The target was Coenzyme Q-binding protein COQ10 START domain-containing protein.

Target sequence: MTKLRLERDLPYQPVQLWEMVGDVERYPEFIPWIKSLRAYNRGQLEDDIVRFDADVAVGFKLLSERFSTRVTRAAAALLVDFDLIRGPFRQLKGRWTFTPSPTGTTVAFDLDIDINNPLLDAVFKANFNLAVSKLLAIFESRARQLYGARR

Starting nanobody, numbered sequentially along the chain: QVQLVESGGGLVQAGGSLRLSCAVSGRTSNIYAMGWFRQAPGKEREFVATIYWASGSTLYADSVKGRFTISRDTAKNMVFLQMNSLKIEDTALYYCAVSTYFRPGSVRRPEDFDYWGQGTQVTVSS

Folding the sequences together gives this model.
């Protein structure tokens, strides 16, 4: 079982980063290990809360895997939740939060993951810190692409 | 330990204005929303307004909509309530509250808030 929290201050508005991270159907365009993502069952839970399901295919070299996650986008709180529906996990929960800071936004990512296959768990743990570190850099690069001239 | 301190209450004539302030001090690392409630003698605590901390989005009770404005200063961990066109029925003890938990669609009930101030009295006279 792995619990992780990462934080990074980025020079963009909280709503800009929340919109980018919550636009999960675009992930295959810029996240190398996400091969496809299909969103379905989109619904409005509250005025400011949209929830949908996503079938995700991930791959790295010869390794591939599929899982399903429930995505919650809360506009008032500026957060994005990922909860497990189906996959090789006993637990998968991710949360992005976006809080105003003096220089832009403090972006936080919380991950709680427990993989129920020992071999897959070992491969994950061997690569986990690097993959999560790269994920933040990938999102920072995407933010620069989307918003970098608009300050 | 978290402390909330309200200020700005007082006596005002009907039709007048007041501005309430609330400062959050002590240890709170996660503010999801702040709100104002009020309680008149013999009545239950009534929702007035909420502001979501990250987005600045607001909610208002129907009885104050268009007359009251909630706002925030995220650098100082403060929330404000601008109260215009005051009516006698606005007379109450006004409480500041903070929510440190995310709950979908539920940041307007007293149980949605986990820390409370001691209140500041607003009295509206004819």
């Amino acid at each position: 079982m792995t619990k992780l929290r990462l934080e990074r201050d980025l020079p963009y508005q909280p709503v800009q980063l929340w919109e980018m991270v919550g636009d999960v159907e675009r992930y295959p365009e810029f996240i190398p290990w996400i091969k496809s993502l299909r969103a379905y069952n989109r619904g409005q839970l509250e005025d400011d809360i949209v929830r949908f399901d996503a079938d995700v295919a991930v791959g790295f070299k010869l390794l591939s895997e599929r899982f399903s996650t429930r995505v919650t986008r809360a506009a008032a709180a500026l957060l994005v939740d990922f909860d497990l529906i189906r996959g090789p996990f006993r637990q998968l929960k991710g949360r992005w939060t976006f809080t105003p800071s003096p220089t832009g936004t403090t972006v936080a990512f919380d991950l709680d993951i427990d993989i129920n296959n020992p071999l897959l768990d070992a491969v994950f743990k061997a690569n986990f810190n690097l993959a999560v570190s790269k994920l933040l850099a990938i999102f920072e690069s995407r933010a620069r692409q989307l918003y970098g001239a608009r300050r | 330990q978290v402390q909330l301190v309200e200020s700005g209450g007082g006596l005002v004539q009907a039709g007048g204005s007041l501005r309430l302030s609330c400062a959050v001090s002590g240890r709170t690392s996660n503010i999801y929303a702040m709100g104002w409630f009020r309680q008149a003698p013999g009545k239950e605590r009534e929702f007035v307004a909420t502001i979501y901390w990250a987005s600045g989005s607001t909610l208002y009770a129907d009885s104050v909509k268009g007359r009251f404005t909630i706002s925030r200063d995220t650098a100082k961990n403060m929330v404000f309530l601008q109260m215009n066109s005051l009516k006698i029925e606005d007379t109450a003890l006004y409480y500041c509250a903070v929510s440190t938990y995310f709950r979908p669609g539920s940041v307007r009930r007293p149980e949605d808030f986990d820390y409370w101030g001691q209140g500041t009295q607003v009295t509206v006279s004819s």

None of these binders was made or tested, so every structure and binding effect here is a computed prediction.

The first mutant carried Arg103Tyr in the nanobody's CDR3 loop, where the arginine had no lasting contact with the target. Predicted affinity was higher, and this mutant became the parent for the next swap. The tyrosine found no regular partner either, so the contacts did not explain the gain.

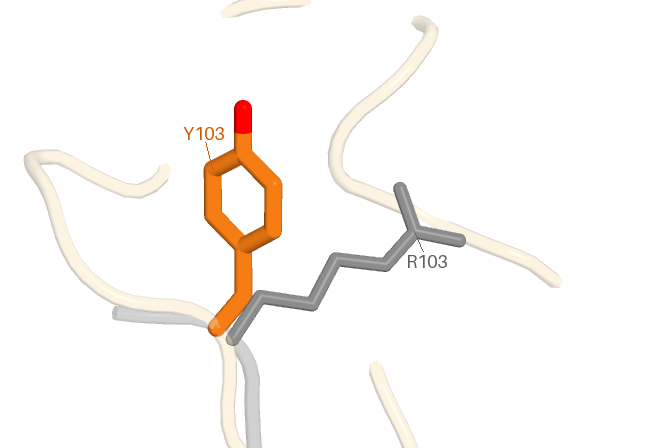
Arg103Tyr, with the old side chain in gray and the new in orange; target residues, blue in other close-ups, are too distant to appear. Each close-up shows one of several predicted models, with close polar atoms joined by dashes; the discussion ignores those that don't recur across predictions.

Next came Tyr52Pro in CDR2, replacing a ring that rested against the target's Ala76. The mutant had much lower predicted affinity and could not be placed reliably on the target. Proline removes the aromatic surface and restricts the backbone, and either change could have disturbed the loop.

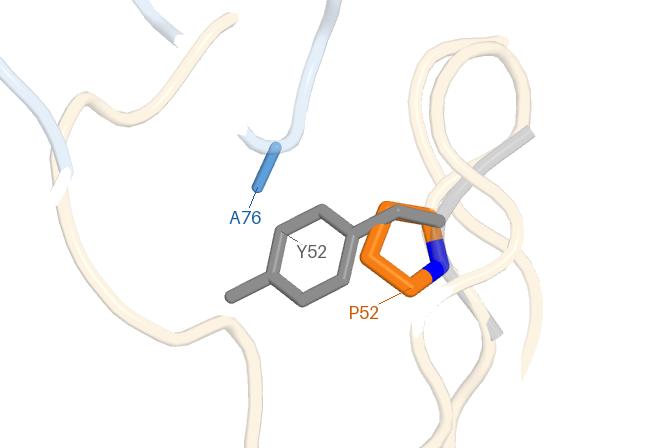
Tyr52Pro laid onto the parent's pose, beside target Ala76.

Ala54Lys and Ser55Val changed neighboring CDR2 residues together. Both originals lay against target Leu78, and Ser55 also touched target Ala76 and hydrogen-bonded to its backbone. Predicted affinity came out far lower, with no convincing bound arrangement. Valine cannot supply that side-chain hydrogen bond, and lysine puts a long, charged chain beside a hydrophobic residue, but the pair did not separate these possible costs.

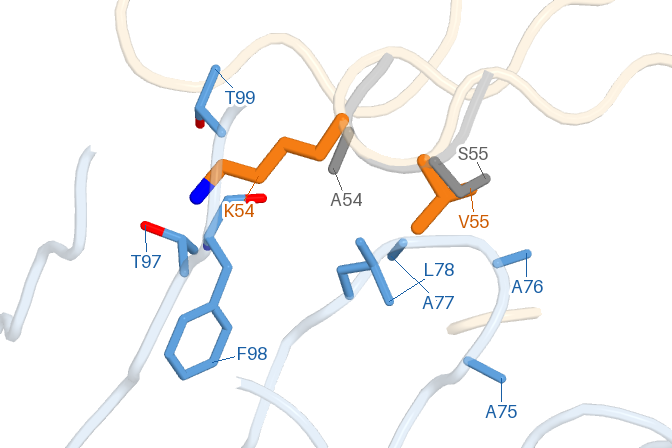
Ala54Lys and Ser55Val on the parent's pose, near target Ala75 to Leu78 and Thr97 to Thr99.

Another mutant combined Ala54Gly, removing the methyl group that met target Leu78, with Val107Ala, at a CDR3 position with no consistent target contact. The result was much lower predicted affinity and an uncertain binding position. Glycine may have cost both hydrophobic contact and loop stiffness, although an indirect effect of trimming Val107 was also possible.

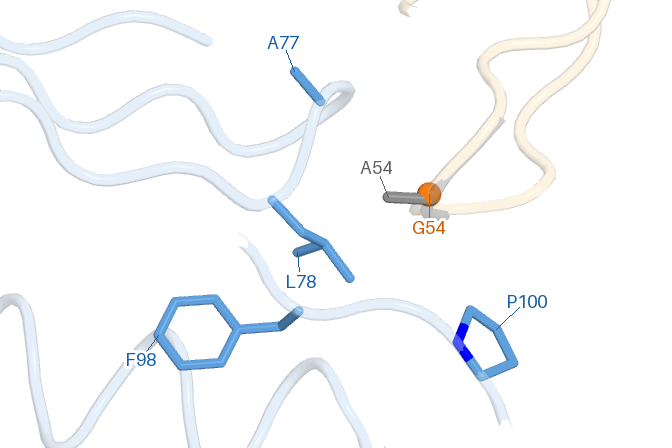
Ala54Gly overlaid on the parent's pose, with target Ala77, Leu78, Phe98 and Pro100.

Ser55Ile was then paired with Gly105Arg. The serine held the hydrogen bond to target Ala76, while the CDR3 glycine only brushed target Glu46 and Ile49. Predicted affinity was far lower than the parent's, and no dependable complex emerged. Losing the serine hydroxyl was a plausible cause, though this mutant alone could not assign the loss to either swap.

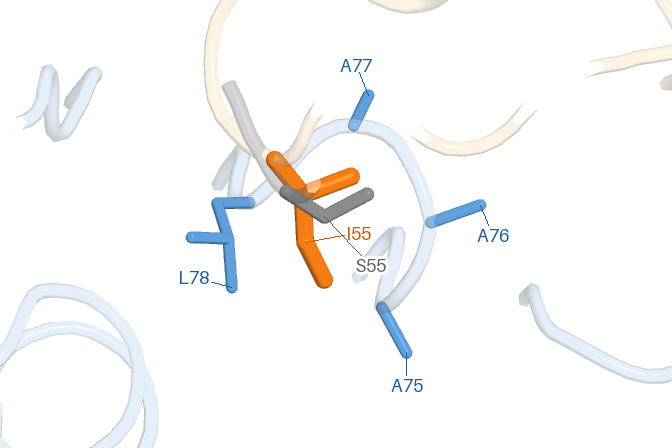
Ser55Ile beside target Ala75, Ala76, Ala77 and Leu78.

In CDR1, Tyr32Trp enlarged an aromatic residue that had leaned on target Ala77 in the starting design but had no persistent contact in the current parent. This swap left predicted affinity much lower and the nanobody's placement unresolved. The parent's contacts offered no explanation; perhaps the larger ring fitted poorly among the binder's own loops.

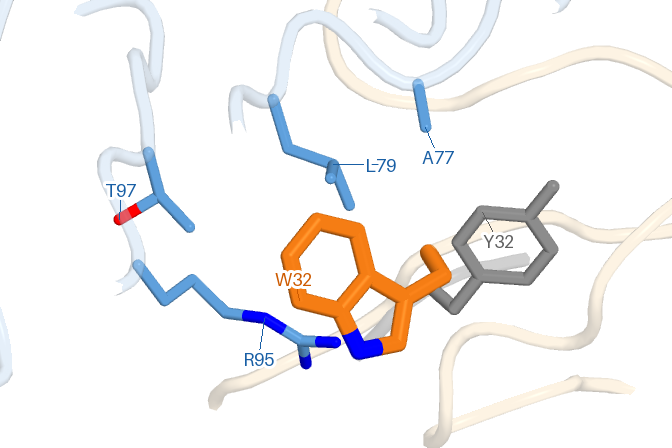
Tyr32Trp with target Ala77, Leu79, Arg95 and Thr97.

Ala54Val, on its own, added bulk where the binder's alanine met target Leu78. Predicted affinity was far lower, and the modelled complex was too uncertain to read. A bigger hydrophobic group can look attractive next to a leucine, but valine branches close to the backbone and may have crowded a spot that a methyl group already filled.

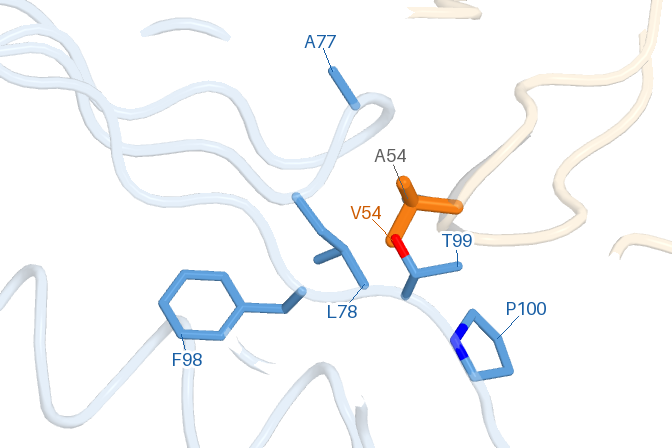
Ala54Val placed on the parent's pose, among target Ala77, Leu78 and Phe98 to Pro100.

The next pair was Ser55Gly and Gly105Leu, removing the side chain that engaged target Ala76 and Leu78 while adding one at the light contact with target Glu46 and Ile49. Much lower predicted affinity followed, without a well-defined binding mode. Glycine at binder position 55 gives up the hydroxyl and its packing, which probably hurt, but the leucine could also have contributed.

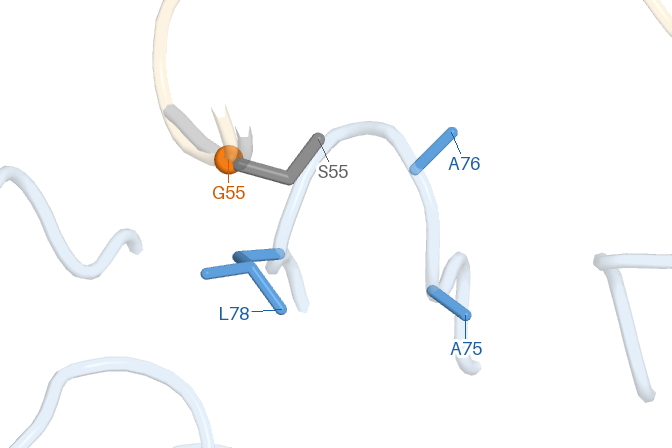
Ser55Gly superimposed on the parent's pose, with target Ala75, Ala76 and Leu78.

Ser55Ile then appeared alone, again replacing the serine that sat against target Ala76 and Leu78. Predicted affinity was far lower, with no trustworthy placement. This swap was therefore enough to cause a large loss without its earlier companion, Gly105Arg. The likely reason was that the target's backbone at Ala76 favored a small hydrogen-bonding partner, which a bulky hydrocarbon could not replace.

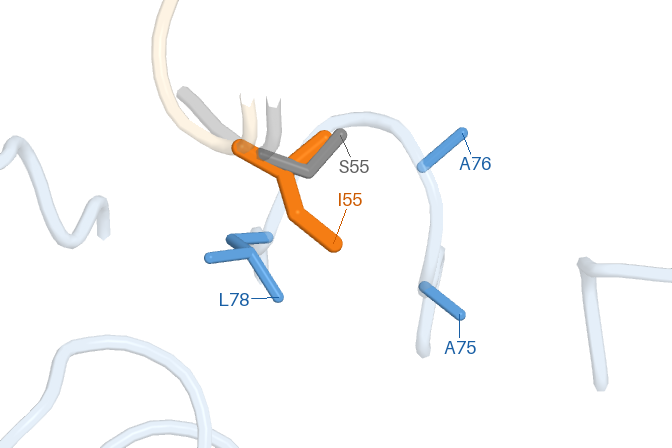
Ser55Ile on the parent's pose, next to target Ala75, Ala76 and Leu78.

Gly105Leu and Asp112Tyr both fell in CDR3. The glycine grazed target Glu46 and Ile49, whereas the aspartate had no regular partner on the target. Together they gave much lower predicted affinity and no clear docking position. Leucine might have distorted the loop, or the aspartate might have been supporting its shape.

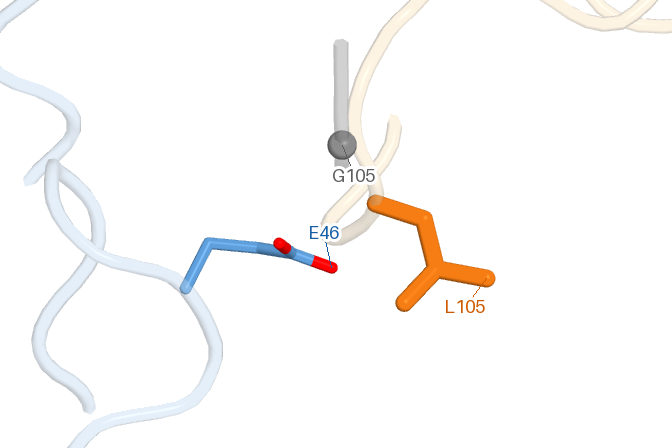
Gly105Leu near target Glu46.

Tyr52Phe removed the hydroxyl from the ring beside target Ala76, while Pro104Asn replaced a CDR3 proline in faint contact with target Glu46 and Ile49. For this mutant, predicted affinity was far lower and the interface could not be resolved. Phenylalanine keeps the ring, so lost packing was not an obvious explanation. The hydroxyl may have mattered, or asparagine may have suited the loop poorly.

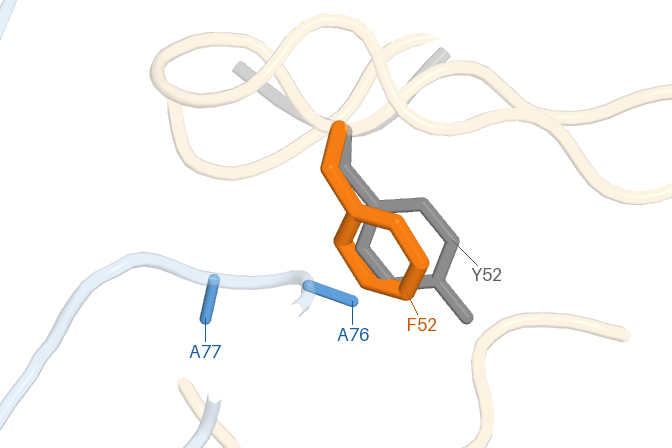
Tyr52Phe beside target Ala76 and Ala77.

A single swap, Gly105Phe, put an aromatic ring where the binder had just skimmed target Glu46 and Ile49. It sent predicted affinity much lower, leaving no credible bound structure. Here the loss belonged to position 105 alone. A rigid, hydrophobic ring may have been a poor neighbor for the charged Glu46.

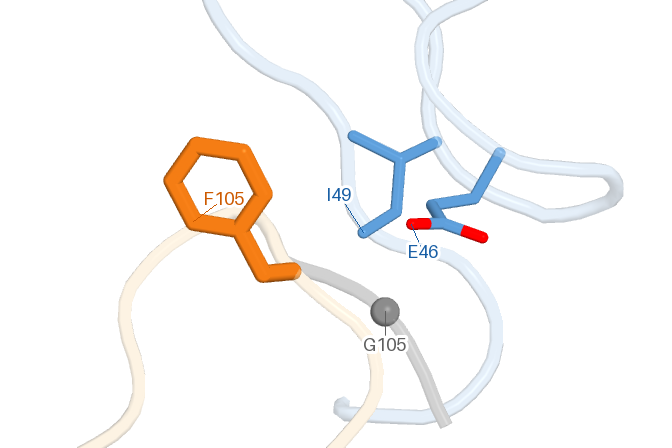
Gly105Phe with target Glu46 and Ile49.

Tyr52Asn and Pro104Glu exchanged the ring on target Ala76 for a short amide, and the proline at the edge of target Glu46 and Ile49 for an acid. Predicted affinity ended up far lower, and new contacts could not be assigned with confidence. Losing the tyrosine was a reasonable suspect, given the earlier mutants at that position, but it was not isolated here.

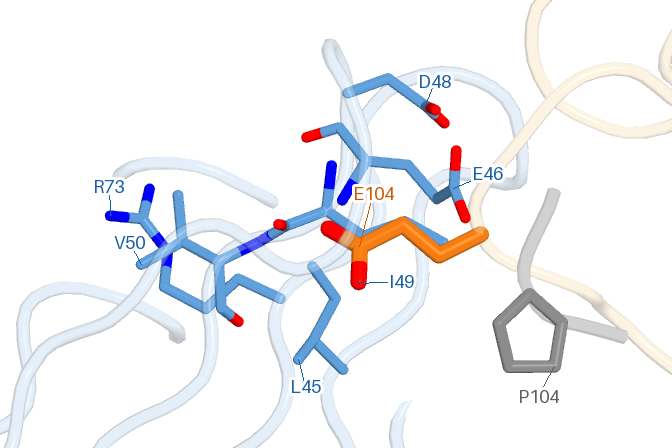
Pro104Glu laid onto the parent's pose, with target residues including Leu45, Glu46, Ile49 and Arg73.

Pro104Glu was next combined with Ser106Arg. In the parent, the proline made only glancing contact with target Glu46 and Ile49, and the serine had no stable target contact. Predicted affinity was higher, and both swaps joined Tyr103 in the new parent.

The binder's Glu104 formed a salt bridge with target Arg51, and its Arg106 formed one with target Asp47. Elsewhere, binder Thr74 came to rest on target Pro100. Matching the target's charges probably outweighed a drawback, the closeness of Glu104 to the target's similarly charged Asp81. Neither swap could take sole credit, but the result showed that glutamate could be accommodated at 104, adding to the suspicion around Tyr52Asn.

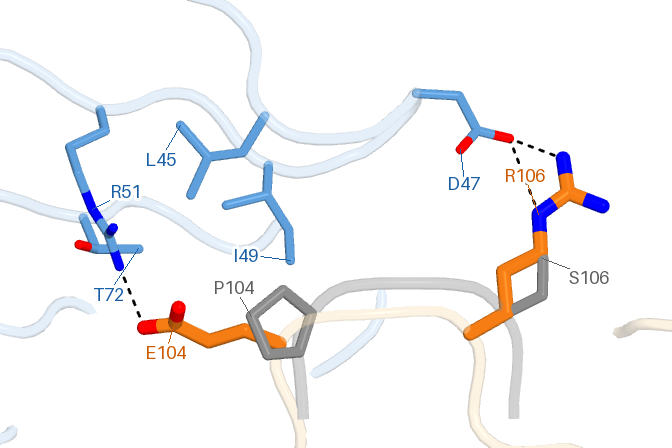
Pro104Glu and Ser106Arg with target Leu45, Asp47, Ile49, Arg51 and Thr72.

On this parent, Tyr52Arg was tried with Phe102Leu. The tyrosine touched target Ala76, and the CDR3 phenylalanine nestled among target Ile49, Ala74, Ala77, Leu79 and Arg95. The pair had much lower predicted affinity and no settled position on the target. Leucine may have covered that largely hydrophobic patch less fully than a flat ring, while arginine brought charge to a nonpolar contact. Either could have accounted for the loss.

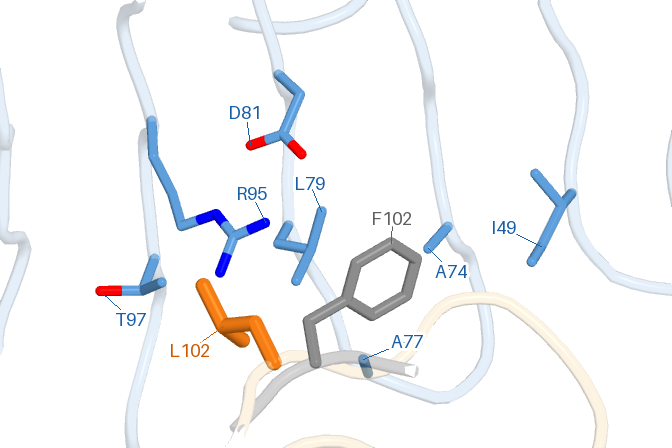
Phe102Leu on the parent's pose, surrounded by target residues including Ile49, Ala74, Ala77, Leu79 and Arg95.

Ser55Ala and Gly105Asn came next, altering the hydrogen-bond donor to target Ala76 and the glycine that lightly met target Glu46 and Ile49. Predicted affinity was far lower, and the binding geometry was uncertain. Alanine is close to serine in size, so the result fitted a need for the hydroxyl itself, although the asparagine's share remained unknown.

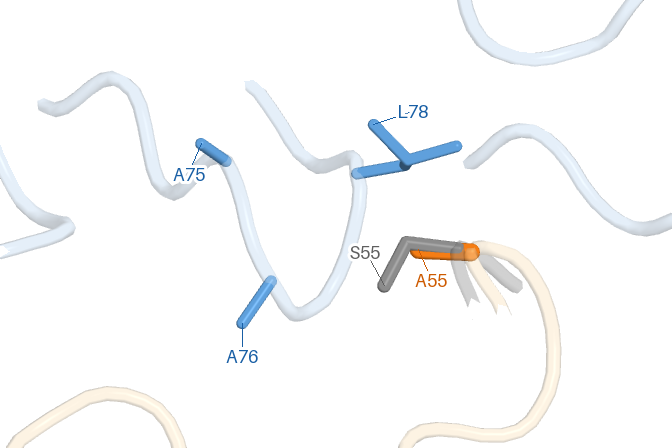
Ser55Ala overlaid on the parent's pose, near target Ala75, Ala76 and Leu78.

Asn30Ser in CDR1 was paired with Gly105Arg in CDR3. Both old residues made marginal contacts, the asparagine with target Arg5 and the glycine with target Glu46 and Ile49. Predicted affinity was much higher, and both swaps were kept.

Ser30 had no lasting target contact, and Arg105 still only brushed Glu46 and Ile49, so the contacts did not explain so large a gain. A flexible, positive side chain may have suited the acidic neighborhood of target Glu46 and Asp47, but Arg105 showed no salt bridge, and Ser30 may have helped indirectly. Position 105 evidently did not have to be glycine.

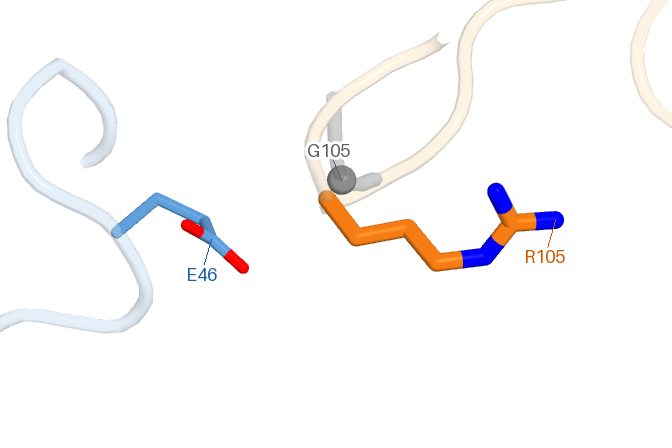
Gly105Arg beside target Glu46.

That mutant was the best design overall. It carried Asn30Ser, Arg103Tyr, Pro104Glu, Gly105Arg and Ser106Arg, with a confidently modelled interface and far higher predicted affinity than the starting nanobody.

Final sequence: QVQLVESGGGLVQAGGSLRLSCAVSGRTSSIYAMGWFRQAPGKEREFVATIYWASGSTLYADSVKGRFTISRDTAKNMVFLQMNSLKIEDTALYYCAVSTYFYERRVRRPEDFDYWGQGTQVTVSS

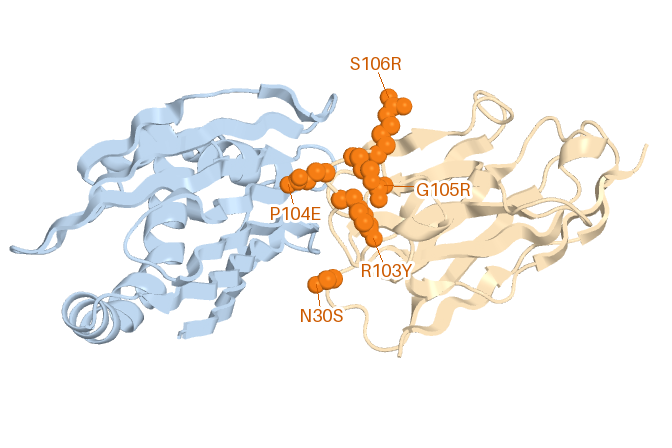
The whole final complex, with the target in pale blue, the binder in pale orange and the side chains that differ from the start as orange spheres.

Taken together, the predictions favored a binder that preserved CDR2's fit against target Ala76 and Leu78. That meant tyrosine at 52, a small alanine at 54, and serine at 55 to hydrogen-bond with the target's backbone, with binder Ser57 also resting on Ala76 in the final model. Aromatic residues covered the adjoining surface: binder Phe102 lay on the patch around target Ile49, Ala74 and Leu79, and binder Tyr32 ended up against target Leu79, hydrogen-bonded to target Arg95.

In CDR3, the predictions favored complementary charges, with an acid at 104 facing target Arg51 and touching Leu45, and a base at 106 facing target Asp47. They also favored the binder's Tyr103, and Arg105 together with Ser30, for reasons the contacts left open. They argued against proline at 52, valine at 54, isoleucine at 55, tryptophan at 32 and phenylalanine at 105, each costly on its own. Every mutant that altered binder Tyr52, Ala54 or Ser55 had much lower predicted affinity, making those the clearest residues to keep.